# Reading the interface between a minibinder and an HxlR-type protein

The starting design is a helical minibinder of 63 residues, modelled against a bacterial HTH hxlR-type domain-containing protein. All structures and binding effects described here are computed predictions, not laboratory measurements.

Target sequence: MRRYANSTSFKRSNCAVACTLDLIGDKWTLLIIRDMFFGKTRYKEFQDSEEGIPTNILTNRLRKLESAGLVAKSPYQKNPVRYEYRLTEAGRSLGPILKSIINWAGEYIPGVRRPKASQTRTTG

Starting design: MSKFERFVAKLRREQPNLAAFAKFMLGEEAERTGRFTRRDVERFAGYLSPRARRIARRVFRSL

The binder's helix 2 supplies much of the interface. Its Phe21 rests on target Phe37 and Phe38, Phe24 and Met25 lie along the target helix bearing Lys99 and Ile102, and Glu28 forms a salt bridge with that lysine. Tyr47 in the binder's helix 3, with Leu48 and Ser49 in the following loop, also meets target Phe38.

Each candidate below is made from the best design so far, called the template, and compared with it.

## Helix 2 and the loop leading into it

What does Q15H+F24A do to the starting design? The binder's Gln15, in the loop before helix 2, hydrogen-bonds to target Arg86, while Phe24 contacts target Phe37, Gly95 and Lys99.

Result: The pair is predicted to be beneficial and becomes the template. His15 sits against target Gly39, and Ala24 against target Gly95 and Pro96. A small alanine may let the two helices fit together more comfortably, but neither mutation can be credited separately.

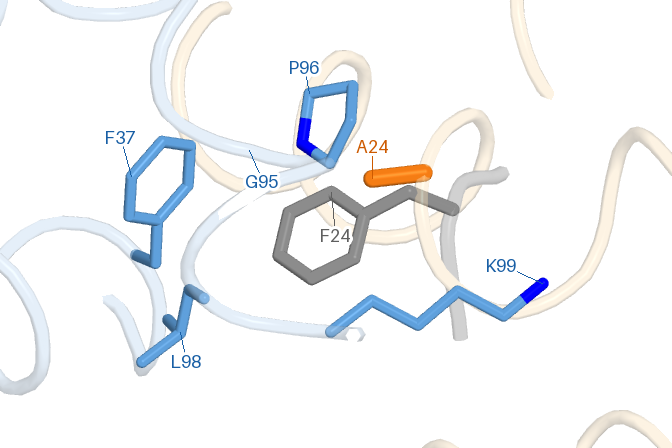
F24A beside target Phe37, Gly95, Pro96 and Lys99, with the old side chain in gray, the new one in orange and target residues in blue. Throughout, dashed lines are the polar contacts of just the one model drawn; the text counts only contacts that most of the models share.

How does H15Y+E28W fare? It puts large aromatic rings in place of His15, which touches target Gly39, and Glu28, the partner of target Lys99.

Result: This candidate is predicted to be strongly deleterious, and it cannot be placed reliably on the target. Tryptophan cannot form the salt bridge, which is one plausible cost, though the tyrosine may contribute too.

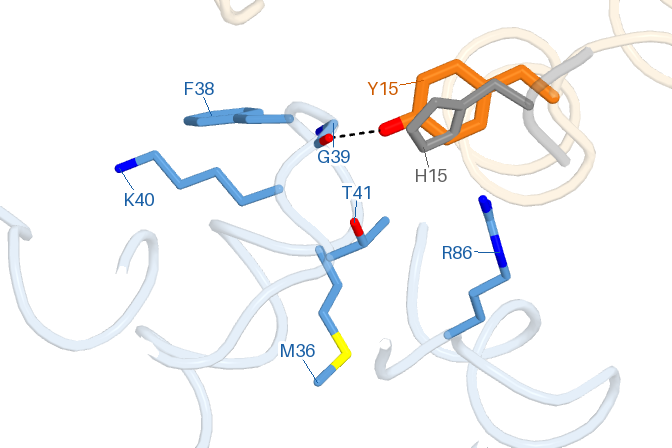
H15Y, with target Gly39, Thr41 and Arg86 among the residues drawn.

What happens with M25S, in helix 2? Met25 lies against target Lys99 and Ile102 and makes a backbone hydrogen bond to target Gln119.

Result: The predicted effect is strongly deleterious. Ser25 still touches target Lys99 but no longer reaches Ile102, and the binder's Glu28 loses its salt bridge. Methionine's long, nonpolar side chain probably both covers the isoleucine and steadies this part of the helix.

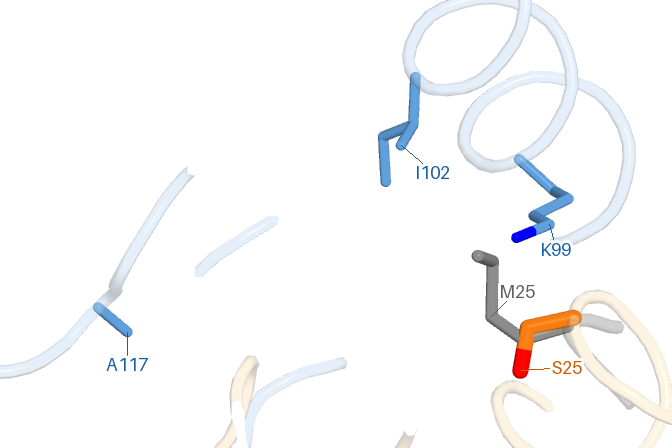
M25S near target Lys99, Ile102 and Ala117.

## Around target Phe38 and Gly39

Does a longer polar side chain, S49Q, suit the loop after helix 3? Ser49 meets target Phe38 through a hydrogen bond between their backbones.

Result: Glutamine is predicted to be deleterious. It keeps that bond, adds another to the backbone of target Gly39, and leans on target Gly39 and Lys40. These contacts do not explain the setback, although immobilizing a flexible polar group and stripping away its water can cost more than a hydrogen bond repays.

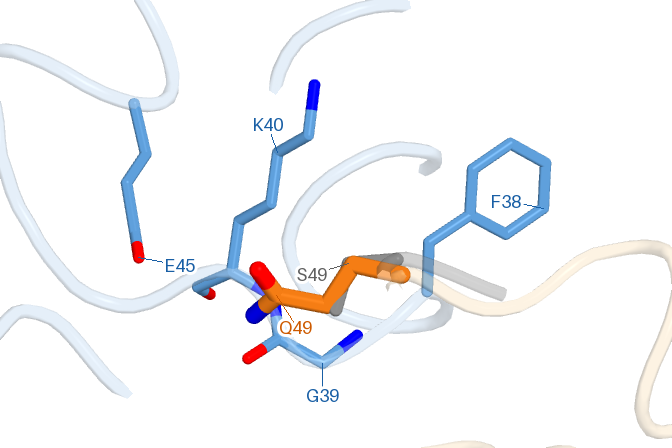
S49Q alongside target Phe38, Gly39, Lys40 and Glu45.

What if two aromatic residues become aliphatic, as in F21M+Y47L? In the template, Phe21 contacts target Phe37, Phe38 and Leu98, and Tyr47 contacts target Phe38, Ile102 and Pro115.

Result: Together they are predicted to be strongly deleterious, leaving no dependable model of the complex. Both replacements are hydrophobic, so the size or flat shape of at least one ring probably matters around target Phe38.

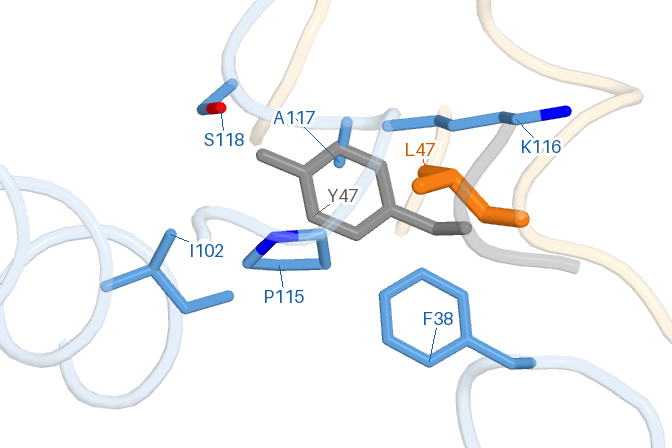
Y47L with target Phe38, Ile102 and Pro115.

How does the loop respond to S49Y? The serine being replaced contributes only its backbone bond to target Phe38.

Result: The mutation is predicted to be deleterious. Tyr49 retains the bond, hydrogen-bonds to target Asp35 and rests on target Phe38 and Lys40. Again the added contacts offer no explanation, a reminder that touching more of the target need not improve a design.

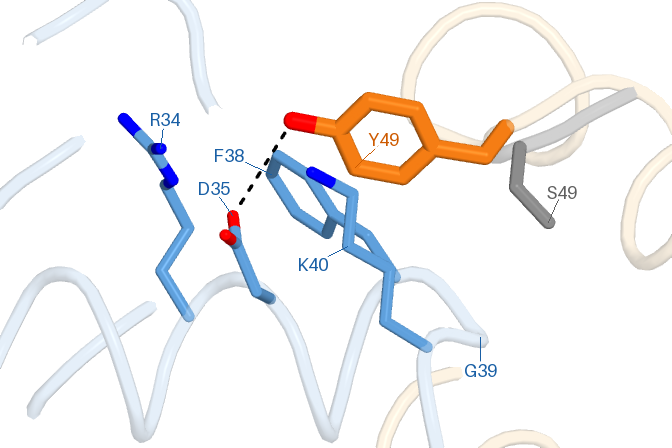
S49Y next to target Asp35, Phe38 and Lys40.

What does H15Y do by itself? His15 sits against target Gly39, and this time the binder keeps Glu28.

Result: Alone, it is predicted to be deleterious. Tyr15 touches target Gly39 and Thr41 and hydrogen-bonds to the glycine's backbone, while the binder's Ser49 gains a bond to the backbone of target Phe38. The cause is not evident from these contacts. The loss is milder than with H15Y+E28W, suggesting that E28W added to the damage there.

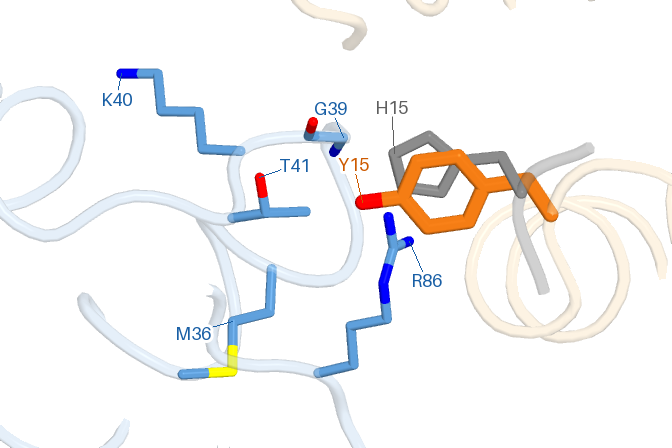
H15Y shown with target Met36, Gly39, Thr41 and Arg86.

## The start of helix 2 and the Ser49 loop

What comes of moving a negative charge along helix 2 with N17D+E29N? Asn17 hydrogen-bonds to the backbone of target Met36 and touches target Leu87, whereas Glu29 has no consistent partner on the target.

Result: The combination is predicted to be beneficial, and both mutations are carried forward. Asp17 hydrogen-bonds to the backbone of target Leu87 and forms a salt bridge with target Arg92, lying against both. Asn29 still makes no lasting contact. The new charge pair is the likelier explanation, though this candidate does not isolate it.

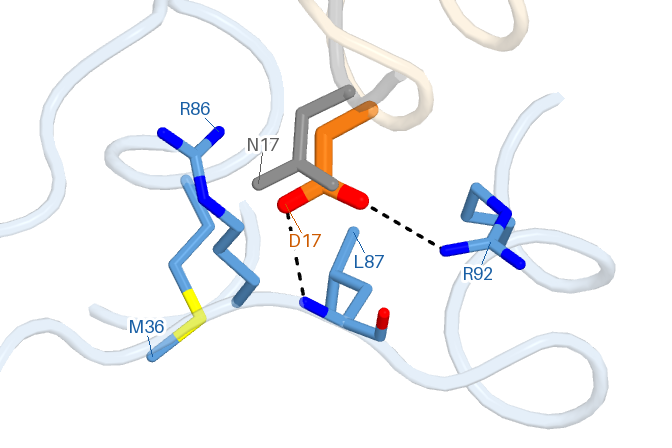
N17D among target Met36, Arg86, Leu87 and Arg92.

Does L18V, one position further along helix 2, make a difference? Leu18 only grazes target Phe37.

Result: Valine is predicted to be beneficial and joins the template. It makes only light contact with target Phe37, Phe38 and Gly39, but the binder's His15 gains a hydrogen bond to the backbone of that glycine. The benefit may be indirect, with a shorter side chain letting its neighbours settle against the target.

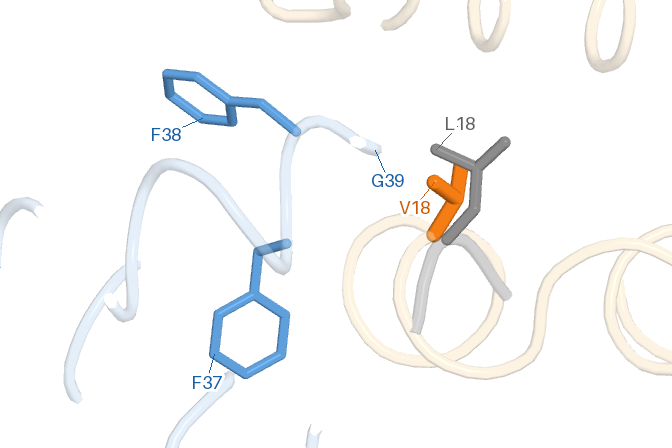
L18V beside target Phe37, Phe38 and Gly39.

What about S49F on this updated template? It puts a nonpolar ring where Ser49 makes its backbone bond to target Phe38.

Result: A deleterious effect is predicted. The backbone bond survives, Phe49 contacts target Lys40 and Glu45, and the binder's Arg51 gains a salt bridge with that glutamate. A large hydrophobic ring may be a poor match for such charged surroundings.

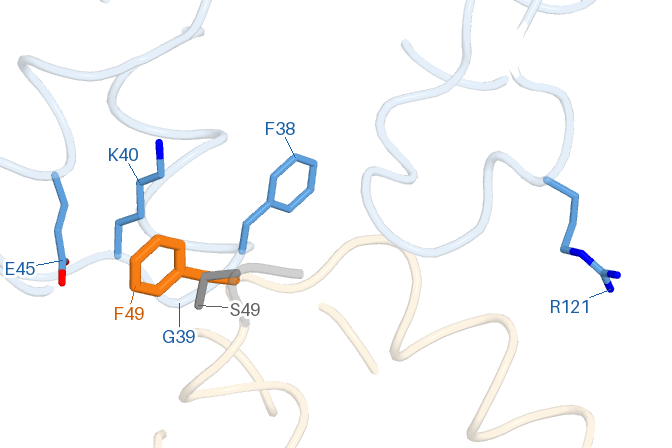
S49F near target Phe38, Lys40 and Glu45.

What follows when D17G removes a side chain altogether? Asp17 bonds to the backbone of target Leu87 and pairs with target Arg92.

Result: The removal is predicted to be deleterious. Gly17 merely brushes target Phe37 and Arg92, and both the hydrogen bond and the salt bridge are gone. This supports a role for the aspartate, although glycine may also loosen the helix.

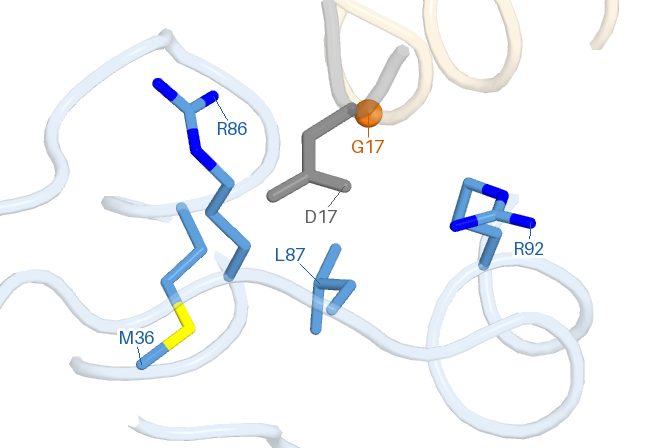
D17G with target Met36, Arg86, Leu87 and Arg92.

How does a branched side chain, S49I, compare with serine and its backbone bond to target Phe38?

Result: Isoleucine is predicted to be neutral, so the template keeps serine. Ile49 preserves the bond and touches target Gly39 and Lys40, while the binder's Arg51 gains a hydrogen bond to target Thr41 and a salt bridge with target Glu45. Being larger or more hydrophobic than serine is therefore not always penalized here. The longer reach of glutamine and the aromatic rings may be what counts against them.

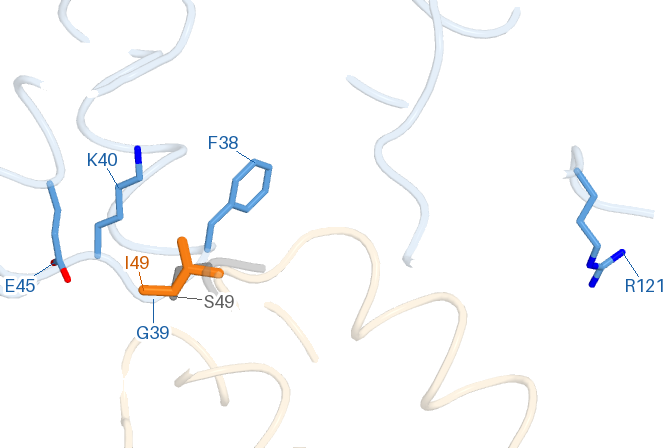
S49I alongside target Phe38, Gly39, Lys40 and Glu45.

## Phe21 and helix 3

What is the effect of F21W+S49E, a larger ring plus a new charge? Phe21 now sits among target Phe37, Phe38, Leu98 and Ile102, and Ser49 bonds to the backbone of target Phe38.

Result: The pair is predicted to be strongly deleterious, with no trustworthy bound arrangement. Tryptophan may be too bulky for this patch, but other replacements of Ser49 have carried a cost, so the glutamate could share the blame.

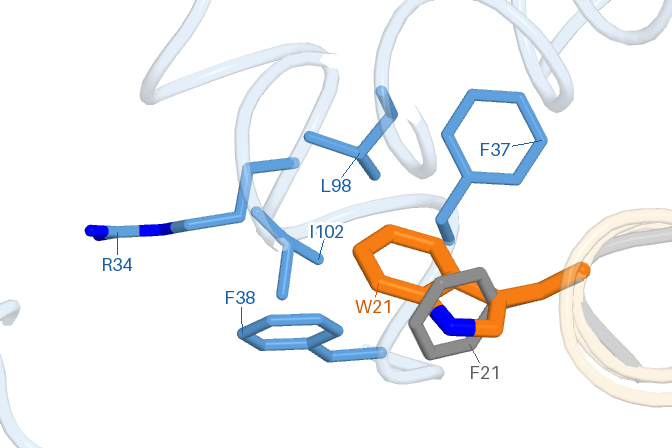
F21W laid onto the template's pose, with target Phe37, Phe38, Leu98 and Ile102.

Does R43F in helix 3 change anything? Arg43 lies against target Lys116, Ala117 and Ser118 in the starting design, but has no persistent contact in the current template.

Result: The swap is predicted to be neutral and is not kept. Phe43 only skims target Pro115 and Ala117, probably burying too little surface to matter.

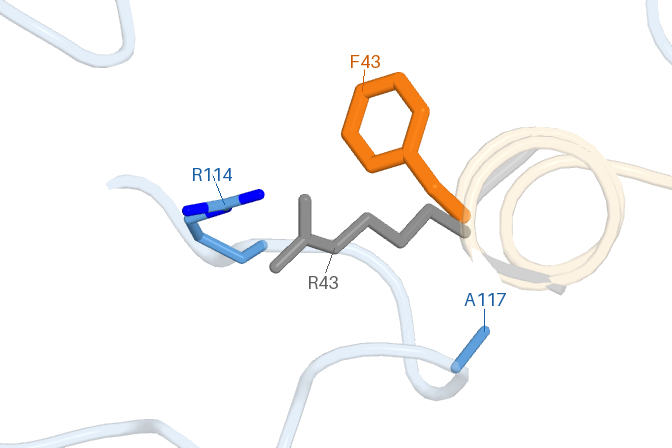
R43F near target Arg114 and Ala117.

What if two side chains are shortened by F21V+E42D? Phe21 contacts target Phe37, Phe38, Leu98 and Ile102, while Glu42 in helix 3 just reaches target Ala117.

Result: This candidate is predicted to be strongly deleterious, and its position on the target is uncertain. Valine would probably leave much of the ring's space unfilled, though this pairing alone cannot separate the two mutations.

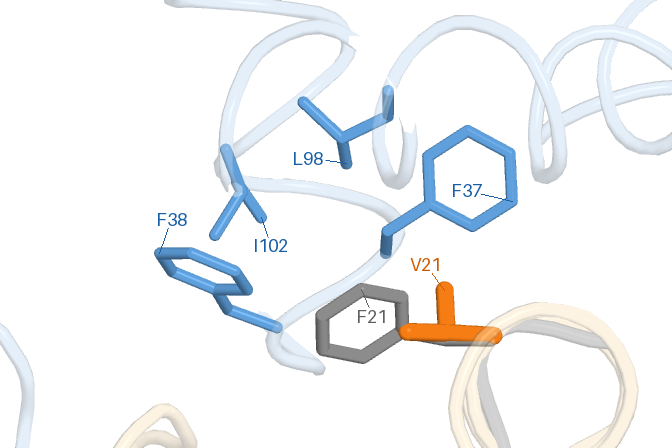
F21V superimposed on the template's pose, beside target Phe37, Phe38, Leu98 and Ile102.

How do the chemically conservative changes F21Y+L48V fare? Phe21 occupies the same hydrophobic patch, and Leu48, in the loop after helix 3, rests on target Phe38.

Result: They too are predicted to be strongly deleterious, and no reliable complex emerges. Tyrosine might bury a hydroxyl among nonpolar side chains, valine might fall short of target Phe38, or both could apply.

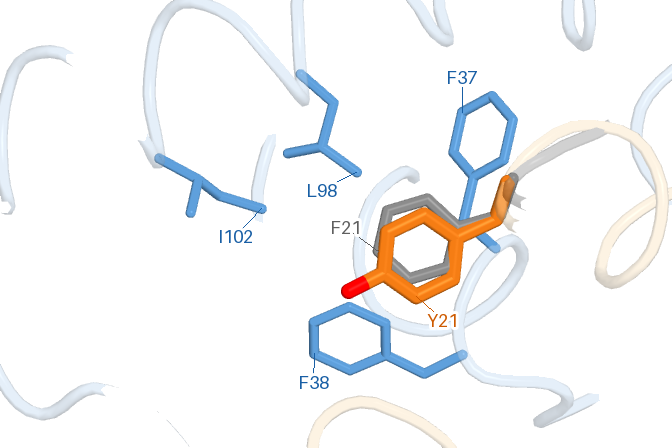
F21Y placed on the template's pose, among target Phe37, Phe38, Leu98 and Ile102.

What does E42D+R57A do? Glu42 has only a glancing contact with target Ala117, and Arg57 in helix 4 has no regular contact with the target.

Result: The predicted effect is neutral, and the template stands. Asp42 makes a backbone-to-backbone hydrogen bond with target Ser118, to no evident advantage. Since E42D is tolerated here, F21V is the likelier cause of the loss with F21V+E42D.

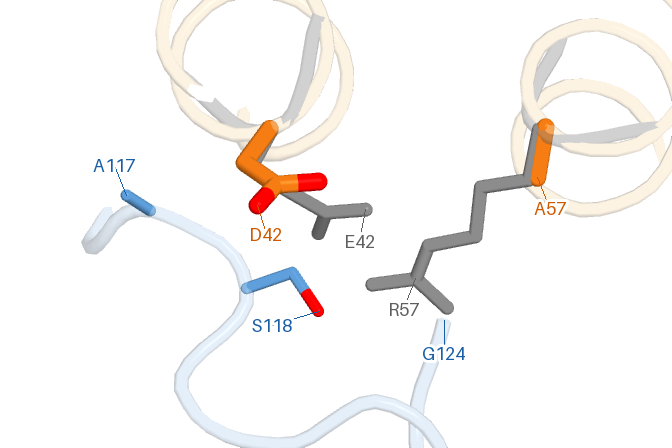
E42D+R57A with target Ala117, Ser118 and Gly124.

## The whole interface

The best design in the series carries Q15H+N17D+L18V+F24A+E29N. It ranks far above the starting design in the predictions, and its interface is modelled with confidence.

Final design: MSKFERFVAKLRREHPDVAAFAKAMLGENAERTGRFTRRDVERFAGYLSPRARRIARRVFRSL

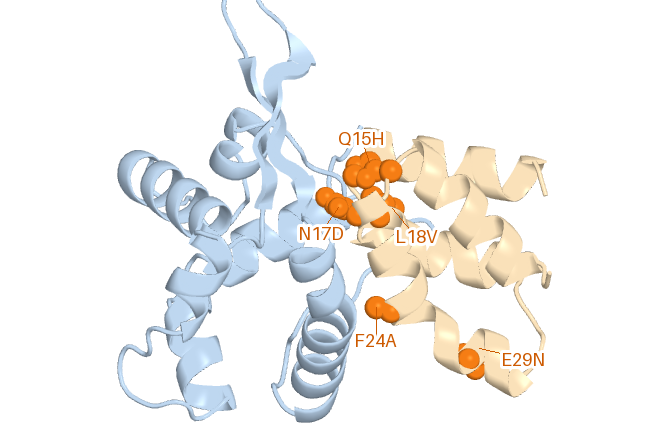
The final complex, with the target in pale blue, the binder in pale orange and side chains that differ from the start as orange spheres.

The predictions favor a hydrophobic centre in which binder Phe21, Met25, Tyr47 and Leu48 cover target Phe37, Phe38, Leu98 and Ile102. Shrinking Met25 to serine is very costly. So is every candidate that replaces Phe21, although each carries a second mutation. Keeping both aromatic rings and the two aliphatic side chains is the safest reading.

Beside this centre, the favored binder has compact residues: Val18, beneficial by itself, and Ala24, assessed only together with His15. Acidic side chains flank the patch, with Asp17 facing target Arg92 and Glu28 facing target Lys99. His15 is preferred to tyrosine against target Gly39.

At binder position 49, the backbone makes the hydrogen bond and serine is enough. Isoleucine is tolerated, while glutamine, tyrosine and phenylalanine are best avoided despite their extra contacts. The changes tried at binder positions 42, 43 and 57 offer no predicted gain. Above all, the predictions favor preserving the shape of the hydrophobic centre and matching the target's positive charges on either side of it.